Target, the alkaline shock family protein YloU from Pseudonocardia: MPDVPDRAADVAAAVLAHPDIARLDGGPFGTVASYRPGRRRLLGVRIGAGDEPVELAVVVRLGTPLPQLAEELGAVVRGVLGPVPVEVTFSDVVSAPGPAAARPGGDRPDP

Starting binder, a 121-residue nanobody (VHH): QVQLVESGGRLVQTGGSLRLSCAASGDTFDIVAYGWFRQAPGKEREFVAAIAWTHGITYYADSVAGRFTISRDNAKNTVALQMNSLKPEDTAIYYCAAILIDEDGGYSRYWGQGTQVTVSS

The predicted pose of the binder on its target:
């Protein structure tokens, strides 16, 4: 049986690898998060109990229409977790600047 | 802190193949994803491929799908980009990127210095 805390990290990794995603955040109330035994908490993914939707909270790059991106992210989550309902919160839309080339080895999206 | 070093970029002919590597060193245990991006002269940096570290889900830009393969070498702590059927429009500086979970539960993205790929007609 897969370890439940690892599932949230797997989802986060898949979402963050998507090119239109700038970052994950905790949503407007800070409640979209996962707590993993023996590991740091993880923002932007909340796997609920039973039939509850998986929640994502994302900051996205300007470009793809949001309804299309929500469908794509739903498919990403279901690729990791199997058939579950997914709710996506778009916390912000940012311009698509190049990576911060002035900081080798590290980059946070917000100064 | 994580350092990323790309290698393998060189001049190749149209139709040729090339394998890029990205070596990660430092605090690599918290890496959740790797990606490859590229930037051609006069253009914005664009997404090429990504791999979610723990589940192995891969993503590809439409322009490279079916020709490029991203992969992980666990023994060497490296990520690679196998590029087949190269075209002149693939000419660019290729950058490796990694995403890590921070101590506060947020995420940091790290970039390498880039490696030049040139595809001649």
């Amino acid at each position: 049986m897969p370890d439940v805390p690892d599932r949230a990290a797997d989802v986060a990794a898949a979402v963050l690898a998507h090119p239109d995603i700038a970052r994950l955040d905790g949503g407007p109330f800070g409640t979209v998060a996962s707590y993993r035994p023996g590991r740091r908490r993880l923002l932007g993914v909340r796997i609920g109990a039973g039939d509850e939707p998986v929640e994502l909270a994302v900051v996205v790059r300007l470009g793809t229409p949001l309804p299309q991106l929500a469908e794509e992210l739903g498919a990403v989550v279901r690729g990791v977790l199997g058939p579950v309902p997914v709710e996506v919160t778009f916390s912000d839309v940012v311009s698509a600047p190049g990576p911060a080339a002035a900081r080798p080895g590290g980059d946070r999206p917000d100064p | 802190q994580v350092q990323l070093v790309e290698s393998g970029g060189r001049l190749v002919q149209t139709g040729g193949s090339l394998r890029l590597s990205c070596a990660a060193s430092g605090d690599t245990f918290d890496i959740v994803a790797y990606g490859w991006f590229r930037q051609a002269p006069g253009k914005e940096r664009e997404f090429v491929a990504a791999i979610a570290w723990t589940h192995g889900i891969t993503y590809y830009a439409d322009s490279v799908a079916g020709r490029f393969t991203i992969s992980r070498d666990n023994a060497k702590n490296t990520v690679a980009l196998q590029m087949n059927s190269l075209k002149p429009e693939d000419t660019a500086i290729y950058y490796c990127a990694a995403i890590l979970i921070d101590e506060d539960g947020g995420y940091s993205r790290y970039w390498g210095q880039g490696t030049q790929v040139t595809v001649s007609s």

The site on the target centres on an alanine-rich helical face running from A9 to A17. Around it lie the H18–P19 loop, a strand from A22 to L24, helical residues V76, G79 and V80, a loop from R39 to L43, and the C-terminal tail.

All structures here are computed, and every change in binding reflects a model's assessment of the interface rather than a measurement. Numbering is sequential along each chain, with no antibody scheme applied. Each design mutates the parent sequence, meaning the best binder so far. The first parent is the starting nanobody, which the model cannot place on the target with confidence.

## Design 1: H55W

Our model suggests that H55W hinders recognition of the target. The mutation swaps a polar ring in CDR2 for a larger, more hydrophobic one. Neither version docks reliably, so there are no contacts to explain the loss, and the parent stays.

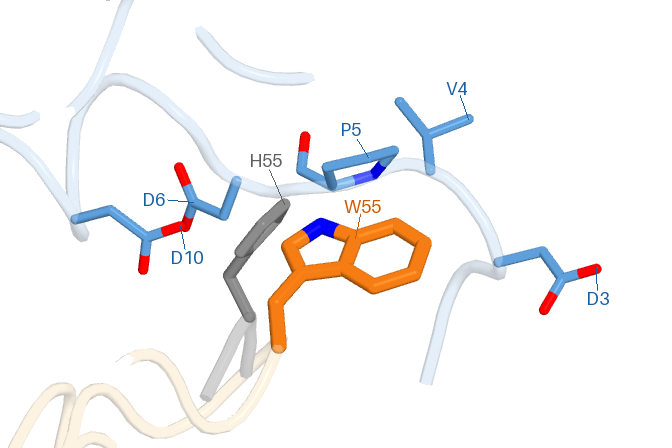
H55W near target P5, D6 and D10, with the old binder overlaid on the new pose, the old side chain in gray, the new one in orange and target residues in blue. Only one of the repeated predictions is pictured each time, with dashes for its possible hydrogen bonds; the discussion ignores those that don't recur across predictions.

## Design 2: Y107L

Following Y107L, the binder–target complex shows impaired predicted binding. Leucine keeps this CDR3 position hydrophobic but gives up the aromatic ring and hydroxyl. The placement remains uncertain, leaving the cause unknown, and the mutation is dropped.

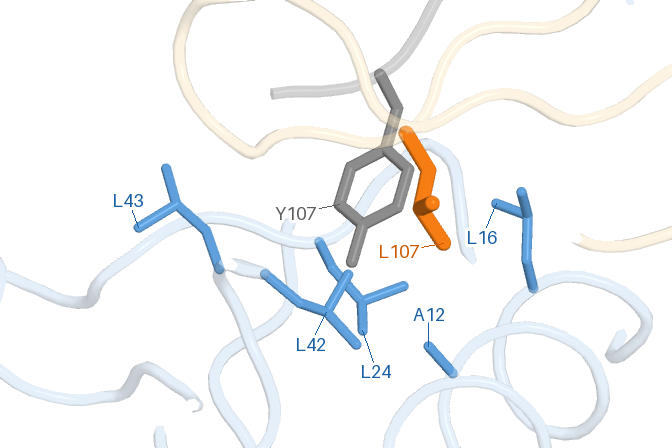
Y107L with target L16, L24, L42 and L43.

## Design 3: Y59M

Following Y59M, the binder is expected to bind the target more weakly. A flexible thioether chain replaces a rigid aromatic side chain in CDR2. No dependable interface emerges to show why this matters, and the tyrosine is kept.

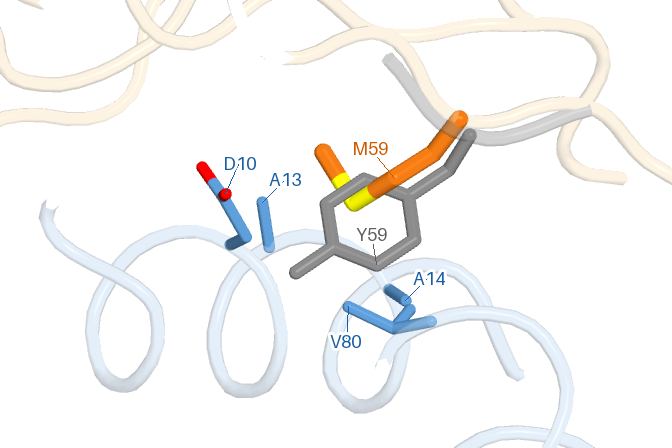
Y59M near target A13, A14 and V80, with the old binder overlaid on the new pose.

## Design 4: Y59L

Y59L is a predicted loss for binding. Leucine, like methionine, offers hydrophobic surface without tyrosine's ring or hydroxyl. The binder again finds no settled position, and the parent is unchanged.

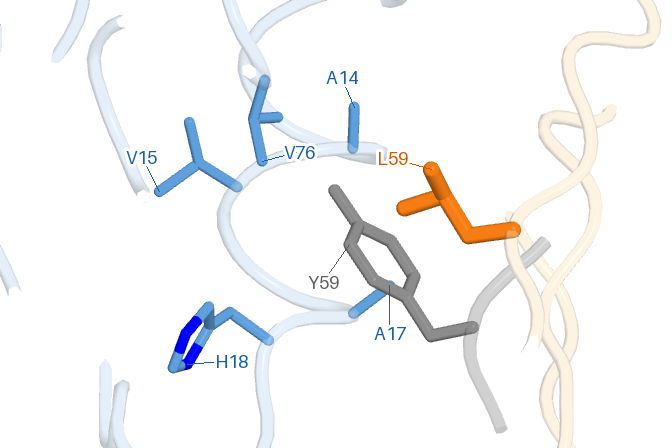
Y59L with target A14, A17, H18 and V76.

## Design 5: Y59G

Our model suggests that Y59G impairs recognition of the target. Removing the side chain altogether leaves the docking unresolved. With three replacements all disfavored, binder Y59 seems to contribute something, although these structures cannot say what. It stays.

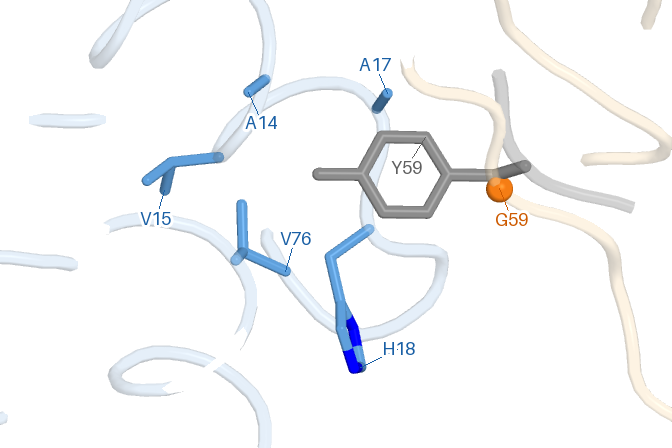
Y59G with target A14, A17, H18 and V76.

## Design 6: R109Y

Following R109Y, the modelled complex shows poorer binding. The mutation trades a positive charge in CDR3 for a neutral aromatic ring. Neither complex is trustworthy enough to interpret, and the arginine remains.

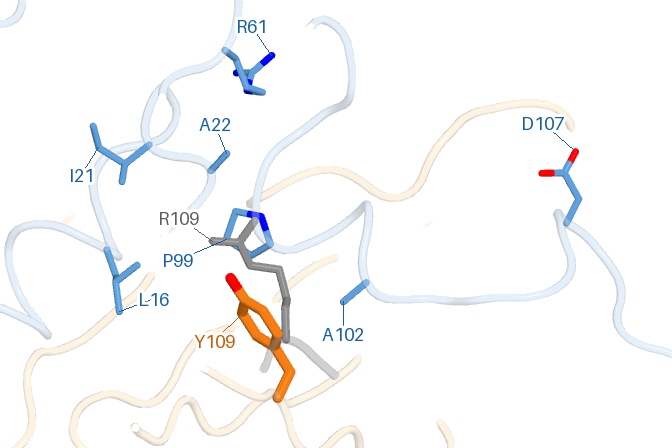
R109Y with target L16, A22, R61 and D107.

## Design 7: I101L

Following I101L, the binder is predicted to bind the target more strongly. It now adopts a confident pose, in which L101 of CDR3 forms a backbone hydrogen bond with target R40.

Leucine and isoleucine are equal in size, but leucine branches one carbon farther from the main chain. This may let the loop settle against the target more easily, though there is no reliable earlier pose for comparison. I101L joins the parent sequence.

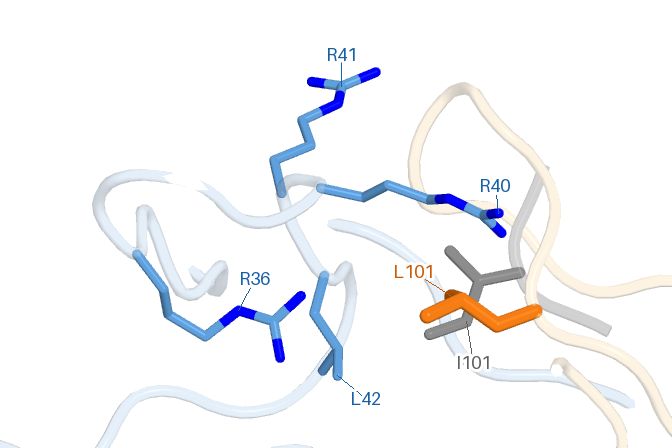
I101L with target R36, R40, R41 and L42.

## Design 8: L101Y

L101Y is a computed loss for binding. The tyrosine lies against target A9 and L42 and hydrogen-bonds to the A9 backbone, replacing the bond to R40. The binder also shifts: its D30 loses a salt bridge with target R40, its A52 leaves target A13, and its D104 loses a backbone hydrogen bond with target R41.

The larger ring appears to win local contacts at the expense of the wider fit. Leucine is retained.

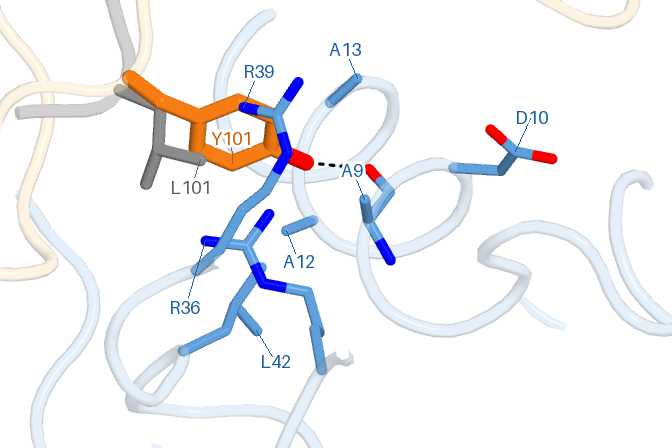
L101Y with target A9, A12, A13 and L42.

## Design 9: I99L

Our model suggests that I99L severely hinders recognition of the target. In the parent, I99 of CDR3 rests against target L16, whereas with leucine the whole pose becomes uncertain.

The swap that helps at position 101 thus does not transfer to position 99. The fit against target L16, or the shape of CDR3, may depend on isoleucine's branch close to the backbone. I99 stays.

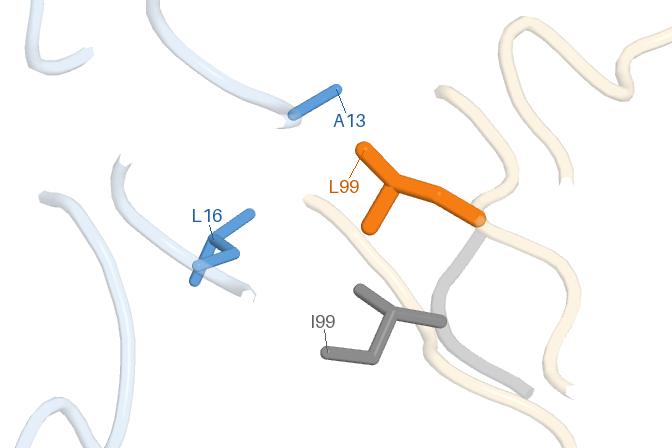
I99L with target A13 and L16.

## Design 10: R109Y

Following R109Y, now on the I101L parent, the complex shows greatly impaired predicted binding. Binder R109 sits near target R61, so removing its charge might seem to relieve repulsion. Instead, the model can no longer place the binder reliably.

The contacts do not explain this result. Tyrosine is disfavored here in both backgrounds, and the arginine is kept.

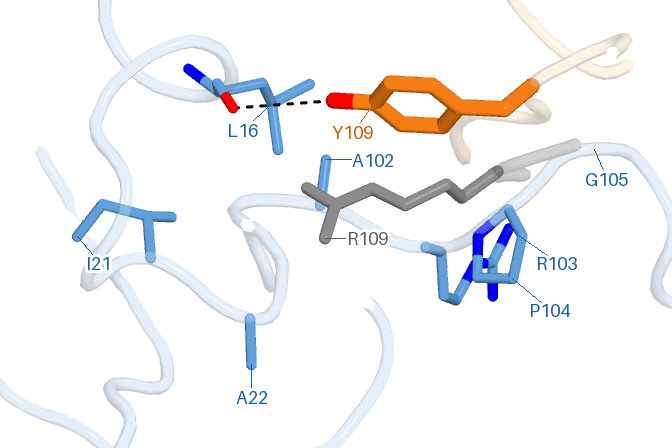
R109Y with target L16, A22, R103 and P104.

## Design 11: Y59R

Following Y59R, the binder is expected to bind far more weakly. In the parent, Y59 hydrogen-bonds to the backbone of target A14 and nestles among target A17, H18, P19 and V76. With arginine, no convincing pose survives.

This spot probably needs both a broad ring for packing and a polar tip for the backbone. That would also fit the earlier results, since methionine, leucine and glycine offer neither, while arginine is polar but flexible and charged. Y59 remains.

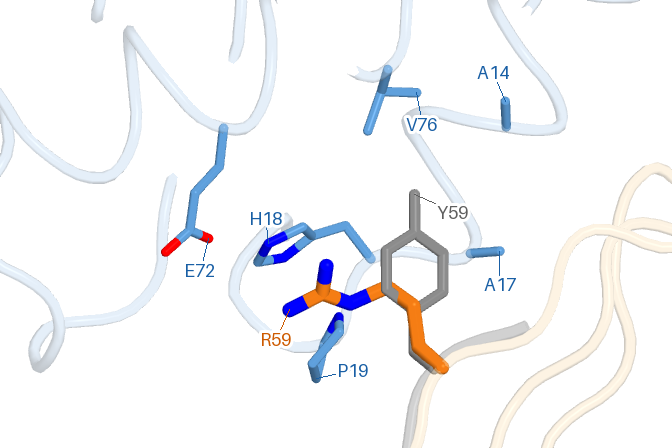
Y59R near target A14, A17, H18, P19 and V76, with the variant overlaid on the parent's pose.

## Design 12: Y107S

Y107S is a predicted gain for binding. The tyrosine contacts target L16 and L24 and hydrogen-bonds to the backbone of target L43, while serine keeps only the L16 contact. Elsewhere, binder L101 comes to rest on target L42, and binder D104 loses its backbone bond with target R41.

A small polar residue may give CDR3 room to seat L101 better. Shrinking the side chain is not sufficient in itself, since leucine was disfavored in the starting sequence. Y107S is carried forward alongside I101L.

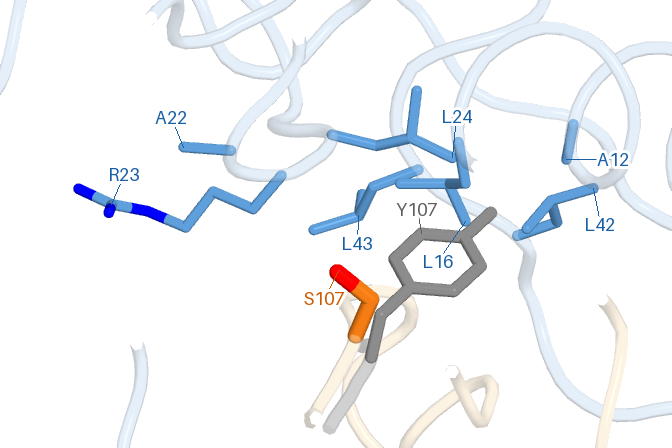
Y107S with target L16, L24, L42 and L43.

## Design 13: Y110H

Our model suggests that Y110H has little effect on recognition of the target. Neither side chain at this CDR3 position makes a lasting contact, which may explain the tolerance. The pose moves and binder H55 gains contact with target V80, but without a clear net benefit, so the parent stands.

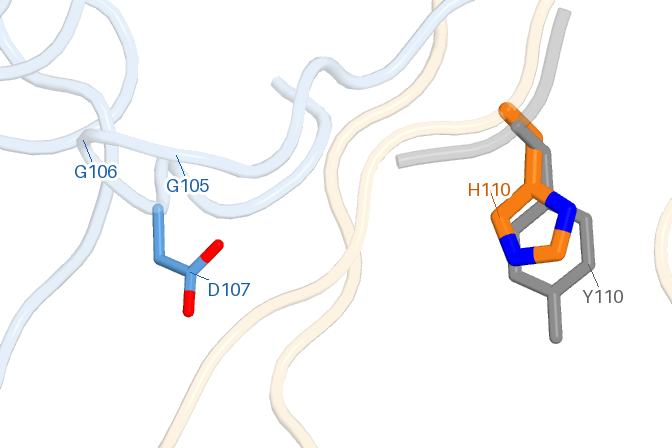
Y110H with target G105, G106 and D107.

## Design 14: A52Q

Following A52Q, the modelled complex shows much weaker binding. In the parent, A52 of CDR2 sits directly against target A13, and with glutamine the docking becomes unreliable. Two facing alanines imply a close approach, which probably leaves no room for a long polar side chain. The mutation is discarded.

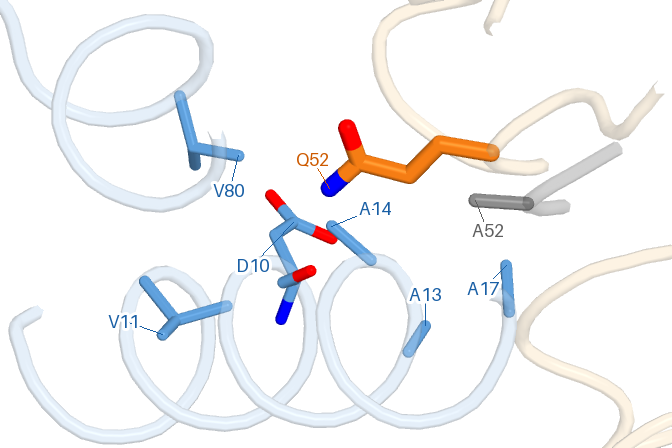
A52Q with target D10, A13, A14 and A17.

## Design 15: A52M

Following A52M, the binder is predicted to bind far more weakly. The well-defined pose, with binder A52 on target A13, is lost again. Methionine suits a hydrophobic surface better than glutamine does, so their shared result points to size as the likely obstacle. Alanine stays.

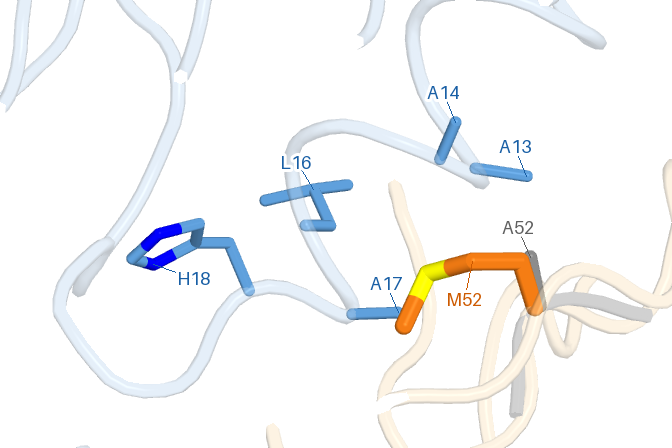
A52M near target A13, A14, L16 and A17, with the variant overlaid on the parent's pose.

## Design 16: G106E

G106E is roughly binding-neutral in the model. The CDR3 glycine only grazes target L24, and glutamate finds no steady partner. Nearby, binder D104 gains a salt bridge with target R40, while binder E103 stops packing against that same arginine. These changes may offset each other, and the parent is kept.

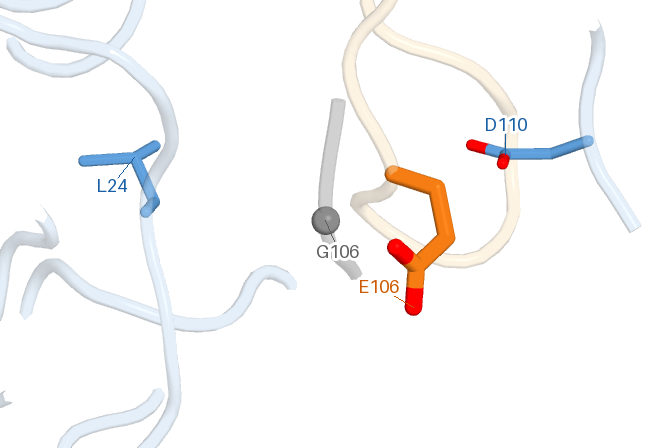
G106E with target L24 and D110.

## Design 17: S108Y

Our model suggests that S108Y greatly enhances recognition of the target. The serine in CDR3 has no stable contact, and the tyrosine merely brushes target A17, but the binder repositions. Its framework Y95 meets target P104, its L101 reaches target A12, and its G105 forms a backbone-to-backbone hydrogen bond with target L24.

In exchange, binder A33 leaves target A17 and binder S107 leaves target L16. Binder R109 also moves away from the like charge of target R61. The benefit therefore seems largely indirect, perhaps arising because the ring supports a different seating of CDR3. S108Y joins I101L and Y107S in the parent sequence.

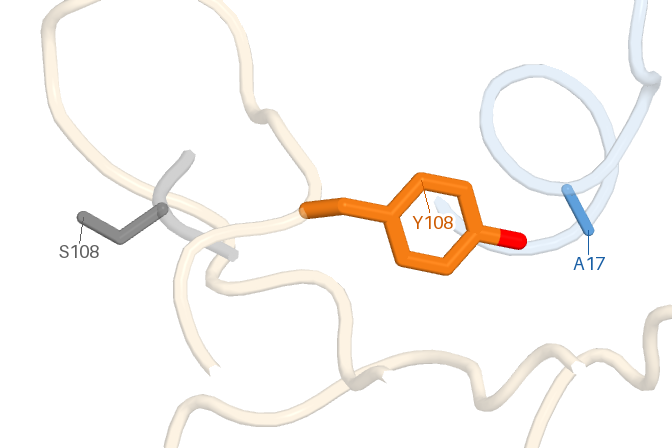
S108Y near target A17, with the old binder overlaid on the new pose.

## Design 18: G106V

Following G106V, the complex shows sharply impaired predicted binding. In this parent, binder G106 skims target L16, A22 and R23, whereas valine holds no consistent contact. The pose shifts, separating binder Y59 from target P19, binder Y95 from target P104, and binder L101 from target A12.

Valine's branched side chain may crowd or stiffen the loop beside the backbone bond made by binder G105. Glutamate was tolerated here, but it is unbranched near the backbone and was tested before S108Y, so glycine is not shown to be essential. G106 is retained.

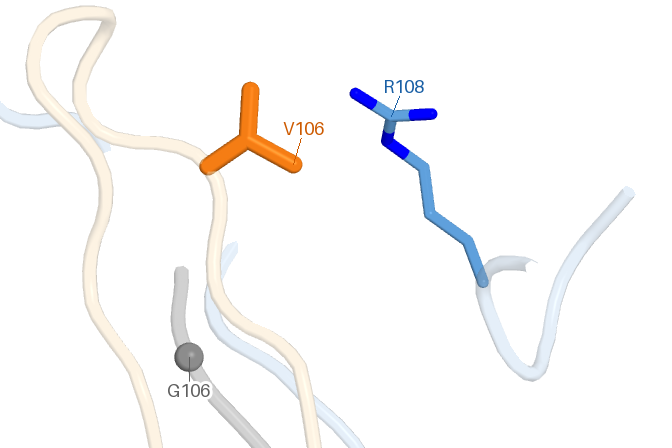
G106V near target R108, with the old binder overlaid on the new pose.

## Design 19: A50M

Following A50M, the binder is expected to bind much more weakly. Alanine at this CDR2 position contacts target A17, and methionine extends that to A13 and A14. The binder shifts, bringing its F47 onto target A17, its I99 onto target A13 and its Y108 onto target L16.

However, binder V32 and A52 both lose target A13, and binder F47 loses target P19. The longer side chain probably displaces the close-fitting surface around it, at a cost that its own contacts do not repay. A50 stays.

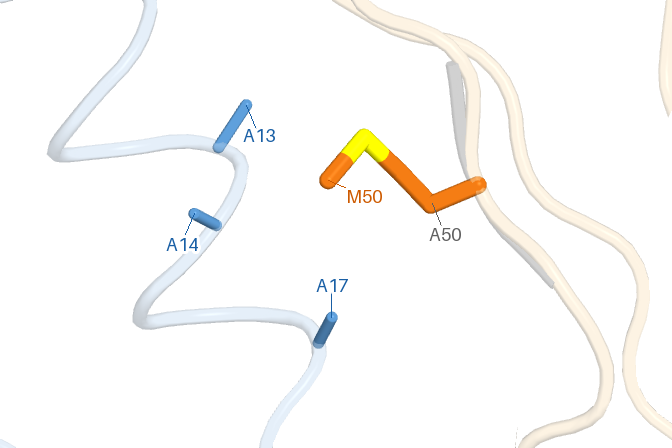
A50M near target A13, A14 and A17, with the old binder overlaid on the new pose.

## The resulting binder

The best design overall is design 17, carrying I101L+Y107S+S108Y. It has a confidently modelled interface and far better predicted binding than the starting nanobody.

Final sequence: QVQLVESGGRLVQTGGSLRLSCAASGDTFDIVAYGWFRQAPGKEREFVAAIAWTHGITYYADSVAGRFTISRDNAKNTVALQMNSLKPEDTAIYYCAAILLDEDGGSYRYWGQGTQVTVSS

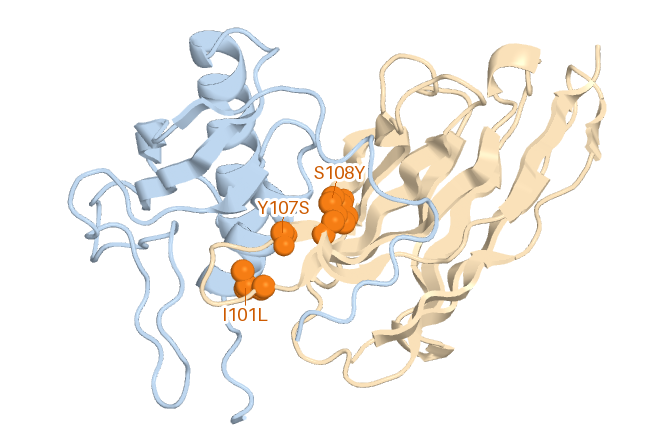
The whole final complex, with the target in pale blue, the binder in pale orange and the side chains that differ from the start as orange spheres.

## What this target wants

The predictions favor a close fit over the target's alanine-rich helix. Binder V32 and A52 cover target A13, binder I57 covers A14, and binder A50 covers A17. Positions 50 and 52 do best as alanine, and every enlargement tried there is strongly disfavored.

Beside this patch, the model favors tyrosine at binder position 59, packing among target A17, H18, P19 and V76 while bonding to the A14 backbone. Binder F47 also meets target P19. At the edge, binder T54 hydrogen-bonds to target D10, and binder H55 bonds to the backbone of target G79 and rests on V80.

In CDR3, shape appears to matter as much as hydrophobicity. The predictions favor isoleucine at 99 against target L16, and leucine at 101 against target A12 and L42. They also prefer a small polar residue at 107 and tyrosine at 108, both apparently acting through the placement of the loop. In that arrangement, binder E103 lies against target R40 and binder G105 pairs with the backbone of target L24. The target's tail is engaged by binder Y95 at P104 and by binder R109 at the D110 backbone.

The mutations to avoid, by these predictions, are added bulk at binder positions 50 and 52, replacement of Y59, leucine at 99, valine at 106, and tyrosine at 101 or 109. Extra contacts at the mutated residue are a poor guide by themselves, because the model favors side chains that let the rest of the interface stay close to the target.